The binding site on U6 snRNA-associated Sm-like protein LSm5 mixes exposed hydrophobic side chains with aspartates, across a set of strands, a loop and a neighboring helix. An antibody Fv that covers it faces the problem of burying nonpolar surface without stranding carboxylates away from water or a polar partner. All structures and outcomes here are computed, not measured.

Target sequence: MAATPATNPSQLLPLELVDKCIGSRIHIVMKNDKEIVGTLLGFDDFVNMVLEDVTEFEITPEGRRITKLDQILLNGNNITMLIPGGEGPEV

Starting Fv: VH: EVQLVQSGAEVKKPGSSVKVSCKASGGIFRFSAISWVRQAPGQGLEWMGGIIPIYGTANYAQKFQGRVTITADESTSTAYMELSSLRSEDTAVYYCARSLTPFSPFLDSWGQGTLVTVSS VL: NFMLTQPHSVSESPGKTVTISCTRSSGSIGSNRVYWYQQRPGSAPTTVIYRNSMRASGVPDRFSGSIDSSSNSASLTISGLKTEDEADYYCQSADSSHTVLVFGGGTKLTVL

The predicted pose of the binder on its target:
């Protein structure tokens, strides 16, 4: 997927920010309070993302659960925040 | 960056079948959606169907239901389209095209096309 | 279960502006995205516009896309026409579940 940066300032969208993260680590906060850190391999026009080397962080009543995943496909509808270069809630 | 490389041109007789391959390199094949699109000489683009490799199920345009079979092999990152009971009007260039995810209909990458000629 | 209708051909002189329409027969065009592809003879299609109005990388800013909900149509507009713009142009969309893809019939652009 390739995109030309928007020339209209009101079109400065997450796509430009996400494009800068391709090949790099990105920290994603989900609607269900899960957090994901991974290497962004690509994204589409709905900001669905393909990631690798993923660490998932979940807060449960029993404490923090950390899950390692090789590759994931993330539905863009579930994202609330994107943090370029993030390492997750605790480093 | 994804490249889609298709198998070479074929000449077929009416009533036979053809199977065209589409090998993806780069990207993550199993999370993609692969579509097959044909174009008869001098005509427009026509979607035939597609497959989501991780689910392994295909969806077909009604016009081709019953004659087309679309499959995928994750181990080789290759999709296949088989069209049976060929007629002269099936002479066309057959393209594979990819959506990065199955959640967007955007065909962001295209193969080079495979000419299939059906003649007696 | 819908059609996208494009004019069969359009033509215009170099330096002028042309607009290629793409009308959706059912369902709202505003609720579904439109993608535009350029195809030169002997070549596979390449993306011009995605997400209704976003230009693909390397596409000149004289190409633009828009949606008109009142006519249930999308438009590809090419200003400052150049002879290199001569090609076939296709709009594409999908049903709401994104399981069925539909192309418009295609428009041959001639630059006279």
């Amino acid at each position: 997927m390739a995109a030309t940066p928007a020339t209209n300032p009101s079109q400065l969208l997450p796509l430009e920010l996400v494009d800068k993260c391709i090949g790099s680590r990105i920290h994603i906060v989900m609607k269900n309070d899960k957090e994901i850190v991974g290497t962004l391999l690509g994204f589409d026009d709905f900001v669905n993302m393909v990631l690798e080397d993923v660490t998932e962080f979940e807060i449960t009543p029993e404490g923090r659960r950390i899950t390692k995943l090789d590759q994931i496909l993330l539905n863009g509808n579930n994202i609330t925040m994107l943090i370029p270069g993030g390492e997750g809630p605790e480093v | 960056e994804v490249q889609l490389v298709q198998s070479g041109a074929e000449v077929k007789k009416p009533g036979s079948s053809v199977k065209v391959s589409c090998k993806a390199s780069g990207g993550i094949f199993r999370f993609s959606a692969i579509s097959w699109v044909r174009q008869a000489p001098g005509q427009g683009l026509e979607w035939m169907g597609g497959i989501i490799p991780i689910y392994g199920t295909a969806n077909y345009a009604q016009k081709f239901q019953g004659r087309v079979t679309i499959t995928a092999d994750e181990s080789t990152s290759t999709a296949y389209m088989e069209l049976s009971s060929l007629r002269s009007e099936d002479t066309a260039v057959y393209y594979c095209a990819r959506s990065l995810t199955p959640f967007s209909p955007f065909l962001d990458s295209w193969g080079q096309g495979t000419l299939v000629t059906v003649s007696s | 279960n819908f059609m996208l209708t494009q004019p069969h051909s359009v033509s215009e002189s170099p330096g002028k502006t042309v607009t290629i329409s793409c009308t959706r027969s059912s369902g709202s065009i505003g609720s579904n995205r439109v993608y535009w592809y350029q195809q030169r003879p002997g070549s596979a299609p390449t993306t011009v516009i995605y997400r209704n109005s976003m230009r693909a990388s390397g596409v000149p800013d004289r190409f633009s896309g828009s949606i008109d909900s009142s006519s249930n149509s999308a438009s590809l507009t090419i200003s400052g026409l150049k002879t290199e713009d001569e090609a076939d142009y296709y709009c594409q969309s999908a049903d709401s579940s994104h399981t069925v893809l539909v192309f418009g019939g295609g428009t041959k652009l001639t630059v006279l």

Binder residues are marked HC (heavy chain) or LC (light chain) and numbered sequentially along each chain, without an antibody numbering scheme; unmarked residues belong to the target. Initially, CDR-H1 and CDR-H3 lie over the strands around target V50 and L73, while the LC gathers around loop residues D45 and F46.

## Variant 1

HC P102R + HC F103M + LC R55Y, when placed in the starting design, shifts predicted binding very unfavorably. In CDR-H3, HC P102 originally rests on target L73, and HC F103 on N48, L73 and N75; LC R55 in CDR-L2 has no consistent contact. The variant cannot be placed reliably. Putting a flexible cation against a leucine may be costly, but the edits are not separated.

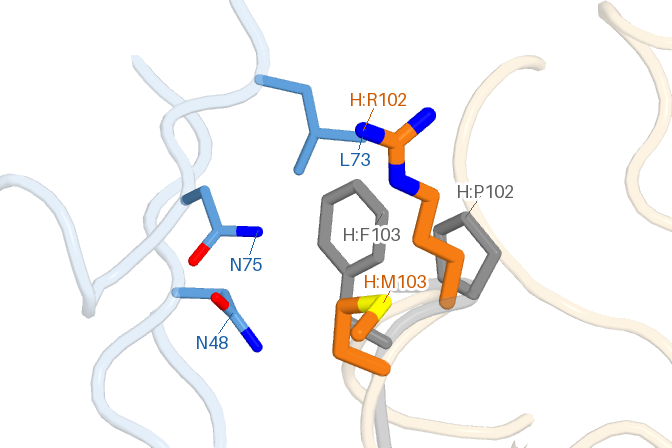
HC F103M + HC P102R, overlaid on the earlier pose near target N48, L73 and N75, with old side chains gray, new ones orange and target residues blue. Throughout, dashed lines are the polar contacts of just the one model drawn; the discussion ignores those that don't recur across predictions.

## Variant 2

Consider HC L100K + LC Y50K + LC R55M, which severely hurts modelled binding. Beforehand, HC L100 in CDR-H3 lies across target G42, F43, D44 and V50, framework residue LC Y50 touches D45, and LC R55 lacks a steady partner. No dependable pose emerges afterward. Although lysine could complement the aspartates, the cost of burying its charge beside V50 may outweigh that attraction.

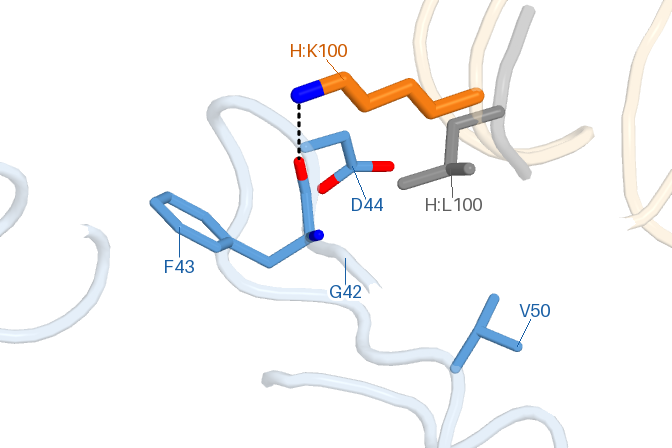
HC L100K with target G42, F43, D44 and V50.

## Variant 3

Within the binder, HC T101N + LC R51K + LC R55Y + LC S57R decreases predicted affinity. HC T101 in CDR-H3 hydrogen-bonds to target D44 and contacts N48 and L73. Among the edited CDR-L2 residues, only LC R51 engages the target, at L15 and D45. The new pose is uncertain. Asparagine retains hydrogen-bonding ability but lacks threonine's methyl group, so poorer packing is one possible contributor.

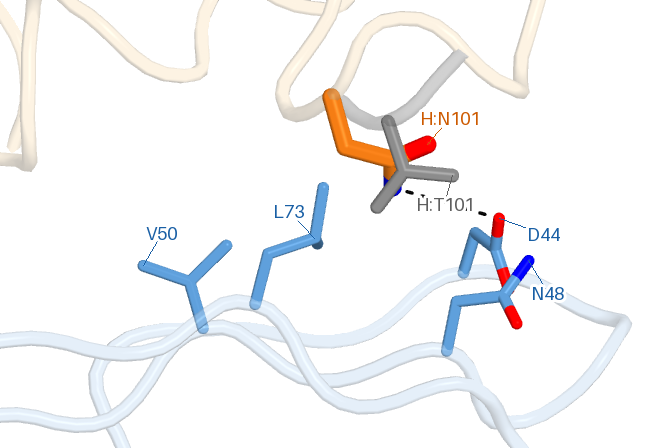
HC T101N with target D44, N48, V50 and L73.

## Variant 4

Carrying HC P102A + LC S57L, the Fv is expected to bind far more weakly than the working design, which is still the starting sequence. Only HC P102 has a prior contact, with target L73, and the variant finds no convincing placement. Losing the proline ring could reduce packing and loosen CDR-H3, though an effect of LC S57L cannot be excluded.

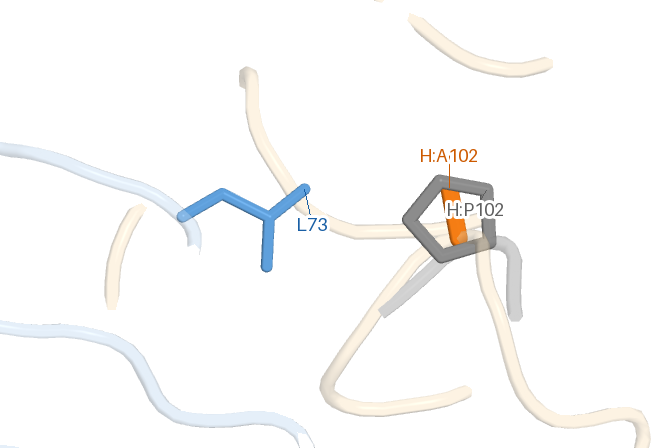
HC P102A, overlaid on the earlier pose beside target L73.

## Variant 5

For HC I54V + HC T101P, the prediction is enhanced binding. HC T101 gives up its hydrogen bond to target D44, and the proline settles against G42, F43, D44 and V50 as the pose shifts. HC L100 leaves G42 and F43 for L41, HC F31 gains V50, HC F103 loses N48, and LC Y50 forms a hydrogen bond to helix residue D19.

A compact, rigid ring plausibly suits the shallow surface at G42, which has no side chain. HC position 54 in CDR-H2 makes no steady contact in either form, but its contribution is not isolated. Both edits enter the working design.

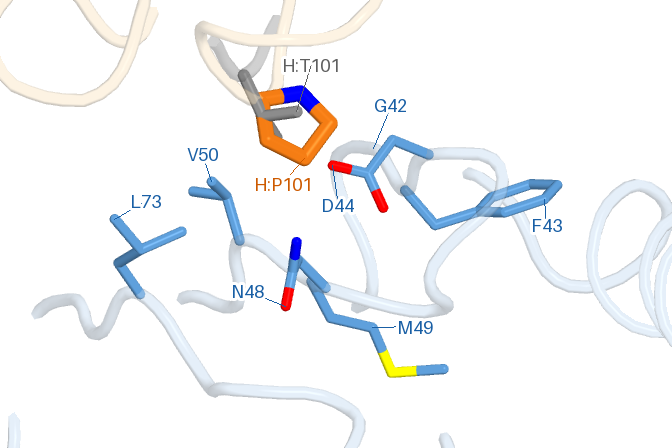
HC T101P, with the old binder overlaid on the new pose, near target G42, F43, D44 and V50.

## Variant 6

If HC F103I + LC R33Y + LC Y50A + LC S96Q is introduced, computed binding is impaired. In CDR-L1, LC R33 trades its salt bridge with target D45 for tyrosine packing on L15 and D45, while LC A50 loses the hydrogen bond to D19. HC position 103 goes from grazing D44 to contacting F46, LC M54 reaches D19, and LC position 96 in CDR-L3 remains unengaged. The added packing apparently fails to compensate for removing the aspartates' polar partners.

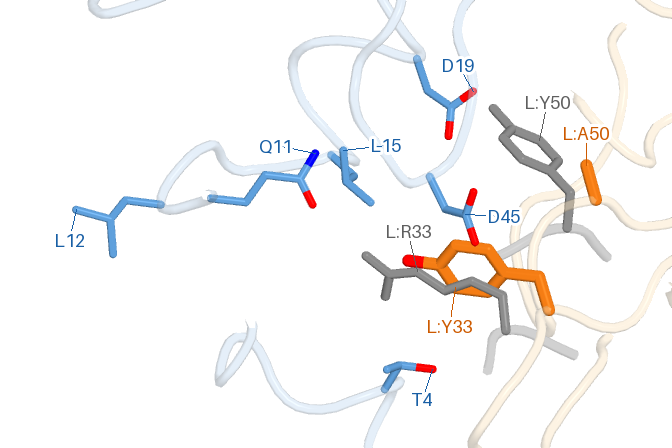
LC R33Y + LC Y50A with target residues including L15, D19 and D45.

## Variant 7

Placing HC I28A + HC P101L in the working design shifts predicted binding sharply for the worse. HC I28 in CDR-H1 covers target L41, V50 and Q71, and HC P101 occupies the surface around G42; their replacements have no trustworthy pose. Alanine may be too short to maintain the first patch, and leucine too bulky or flexible for the second.

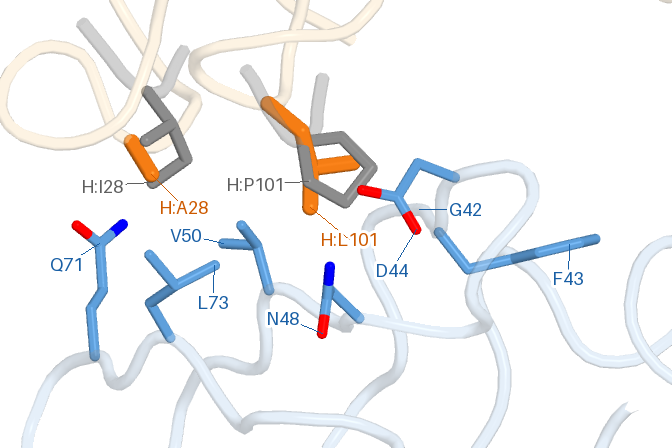
HC P101L + HC I28A with target G42, F43, D44, V50 and Q71.

## Variant 8

Next is HC L100K + HC F103S + LC S96I + LC S97Y, which greatly hurts predicted binding. HC L100 now sits on target L41 and V50, HC F103 only brushes D44, and neither CDR-L3 serine has a stable contact. The variant's placement is unresolved. Lysine at HC position 100 again accompanies a large loss, consistent with a nonpolar patch that disfavors charge, although other edits are present both times.

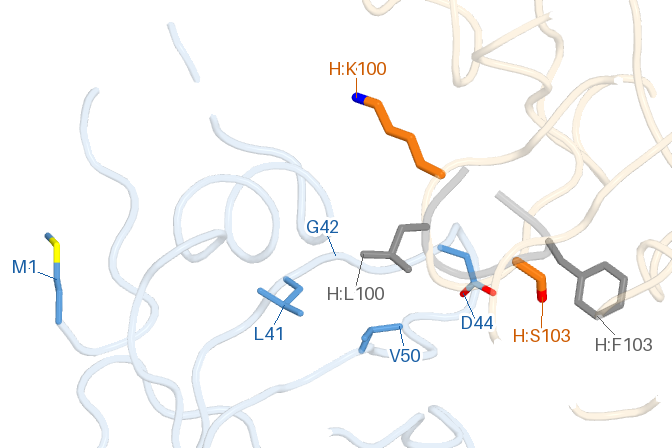
HC L100K + HC F103S with target L41, G42, D44 and V50.

## Variant 9

The LC G30I + LC Y50R + LC R51M change does not appreciably alter predicted affinity. LC R51 loses its salt bridges to target D19 and D45 and its hydrogen bond to the F43 backbone; methionine instead lies against F43, D44 and D45. Meanwhile, LC R50 replaces the tyrosine hydrogen bond to D19 with a salt bridge, and LC M54 gains L15 and D19. LC position 30 in CDR-L1 stays unengaged. Gains and losses may roughly cancel, and the edits are not kept.

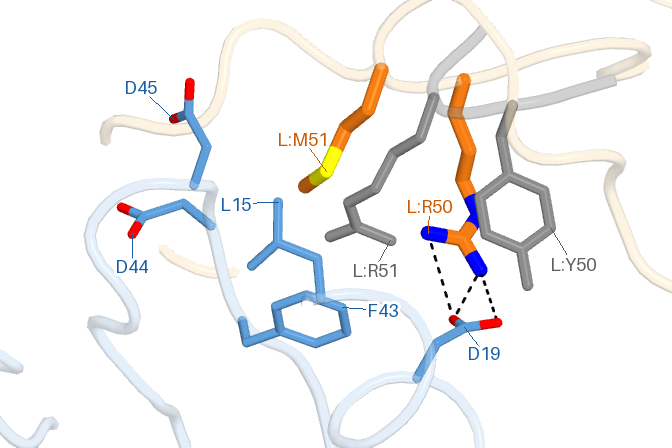
LC R51M + LC Y50R with target L15, D19, F43, D44 and D45.

## Variant 10

Carrying HC I28V + HC I52M + HC F103Y + LC H98N, the Fv is predicted to bind more strongly than the working design. HC V28 retains target V50 and Q71 but releases L41, and LC N98 in CDR-L3 loses the histidine's contact with F46. HC Y103 skims D44 as phenylalanine does, and HC position 52 in CDR-H2 has no regular partner before or after. These contacts do not explain the gain. All four edits are carried forward.

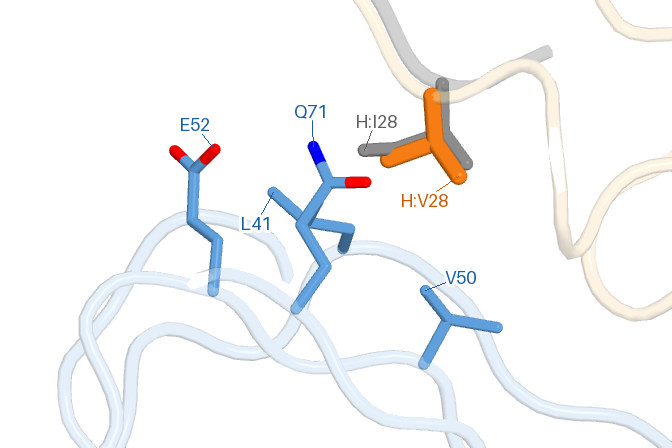
HC I28V with target L41, V50, E52 and Q71.

## Variant 11

For HC G56D + HC F106R + LC N98H, the calculation indicates enhanced binding. The restored LC H98 meets target D45 and F46, where asparagine has no lasting contact. HC Y103 also gains F46, while HC P102 loses L73. Enclosing the exposed phenylalanine with aromatic rings is a plausible benefit. HC positions 56 (CDR-H2) and 106 (CDR-H3) remain without steady contacts but could act indirectly. The working design takes all three edits.

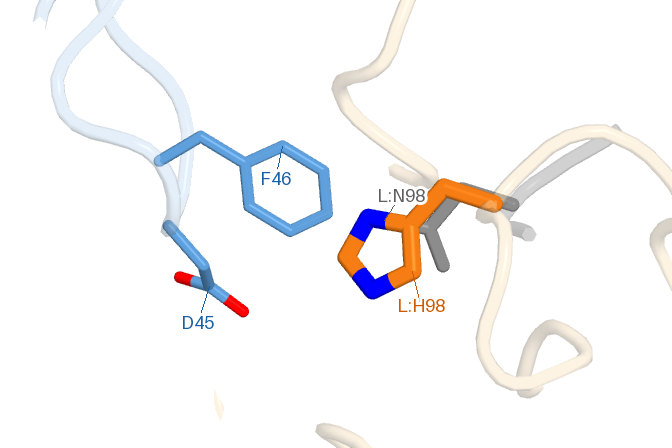
LC N98H with target D45 and F46.

## Variant 12

If HC V28T + HC F31M + LC R33L + LC R51I is introduced, the expected result is impaired binding. LC L33 still touches target D45 and LC I51 still touches F43, but the respective salt bridges to D45 and D19 disappear. In CDR-H1, HC T28 leaves V50 and only grazes L41 and Q71, while HC M31 keeps V50, I72 and L73 but loses Q71.

Elsewhere, the HC G27 backbone gains a hydrogen bond to Q71 and HC P102 regains L73, whereas HC P101 loses V50 and HC Y103 loses F46. Lost charge pairing and thinner coverage of V50 may both contribute.

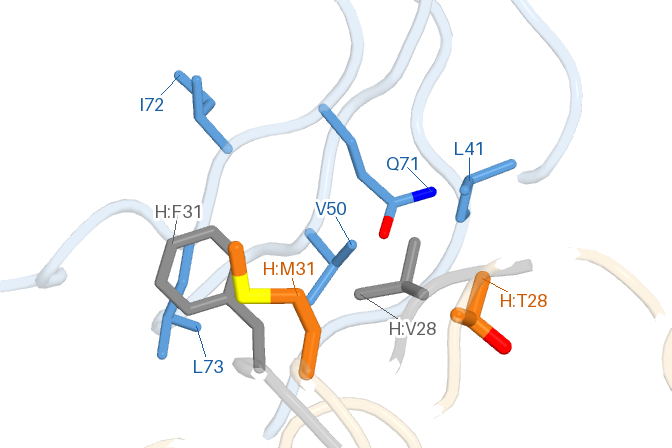
HC F31M + HC V28T with target L41, V50, Q71, I72 and L73.

## Variant 13

HC S104N + LC R33Y + LC Y35K + LC H98I, when placed in the working design, shifts modelled binding very unfavorably. Before editing, LC R33 forms a salt bridge with target D45, and LC H98 contacts D45 and F46. HC S104 (CDR-H3) lightly touches F43 and D44, as LC Y35 (CDR-L1) does D45. No reliable pose results, suggesting that the new lysine cannot make up for disrupting the side chains around this loop.

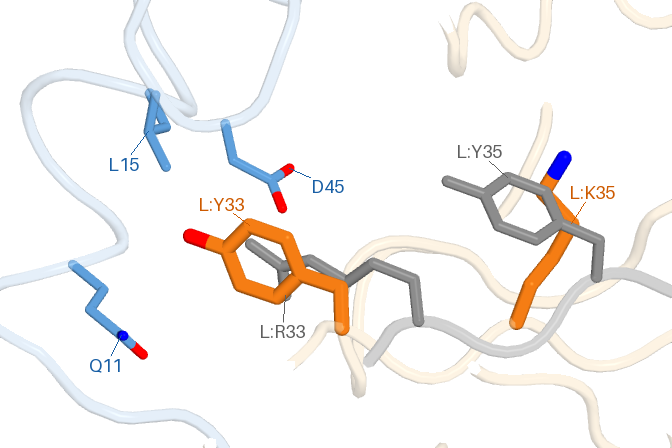
LC R33Y + LC Y35K with target Q11, L15 and D45.

## Variant 14

Consider HC L100W + LC S96R, which badly hurts computed binding. HC L100 fits against target L41 and V50, while LC S96 just reaches F46. The variant cannot be positioned with confidence. Tryptophan is hydrophobic but much larger than leucine, and arginine adds bulk and charge near F46, so either could crowd the interface.

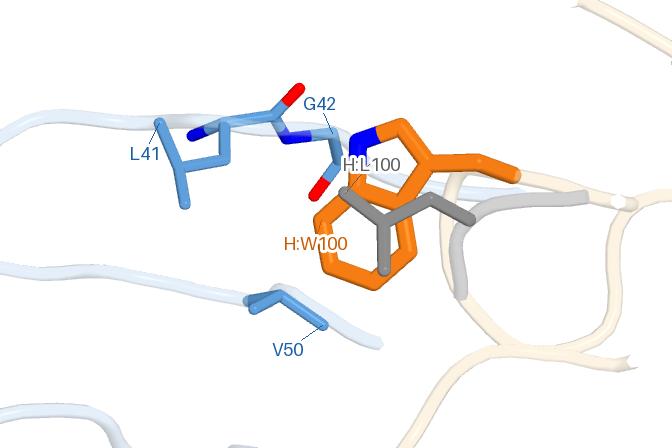
HC L100W, overlaid on the earlier pose near target L41, G42 and V50.

## Variant 15

Within the binder, HC P101E + HC S104N + LC R33Y + LC Y35F greatly decreases predicted affinity. The edits remove the proline covering target G42, F43, D44, N48 and V50 and the arginine paired with D45; HC S104 and LC Y35 have only marginal contacts. The new pose is too uncertain to interpret. Glutamate beside D44 would invite repulsion, possibly compounding the lost salt bridge.

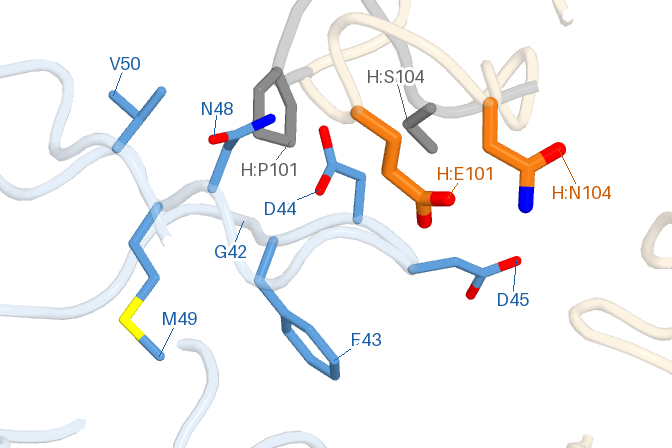
HC P101E + HC S104N, overlaid on the earlier pose near target G42, F43, D44, D45 and V50.

## Final design and site preferences

The best design overall is variant 11: VH: EVQLVQSGAEVKKPGSSVKVSCKASGGVFRFSAISWVRQAPGQGLEWMGGIMPVYDTANYAQKFQGRVTITADESTSTAYMELSSLRSEDTAVYYCARSLPPYSPRLDSWGQGTLVTVSS VL: NFMLTQPHSVSESPGKTVTISCTRSSGSIGSNRVYWYQQRPGSAPTTVIYRNSMRASGVPDRFSGSIDSSSNSASLTISGLKTEDEADYYCQSADSSHTVLVFGGGTKLTVL

It carries HC I28V + HC I52M + HC I54V + HC G56D + HC T101P + HC F103Y + HC F106R, with the LC back at its original sequence. Its predicted binding is far better than that of the starting design, and its interface is modelled with moderate confidence.

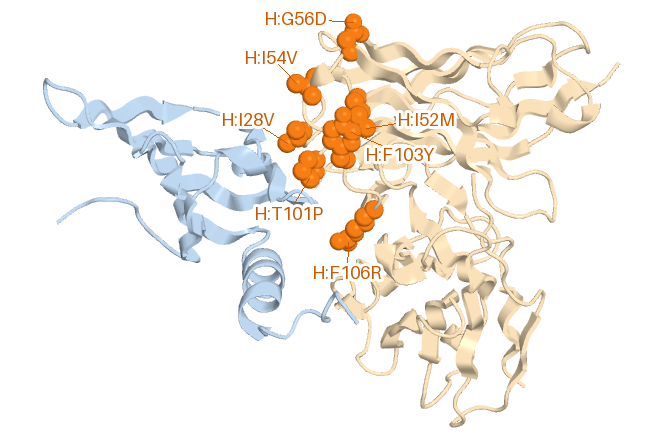
The final complex, with the target pale blue, the binder pale orange and side chains that differ from the start as orange spheres.

Because every variant combines edits, single-position preferences remain inferences. Over the strands, the predictions favor closely fitting nonpolar side chains: proline at HC 101 against target G42 and its neighbors, leucine at HC 100 on L41 and V50, a branched aliphatic residue at HC 28 on V50, and phenylalanine at HC 31 across V50, Q71, I72 and L73. Proline at HC 102 may help hold CDR-H3 in shape.

Around the loop and helix, they favor aromatic rings from HC Y103 and LC H98 on target F46, together with polar partners for the aspartates: LC R33 for D45, and LC Y50 and LC R51 for D19. Arginine at LC 50 appears able to take over the D19 salt bridge. The predictions disfavor variants that put charge or extra bulk at HC 100 or 101, replace HC P102, or exchange the aspartates' partners for packing alone.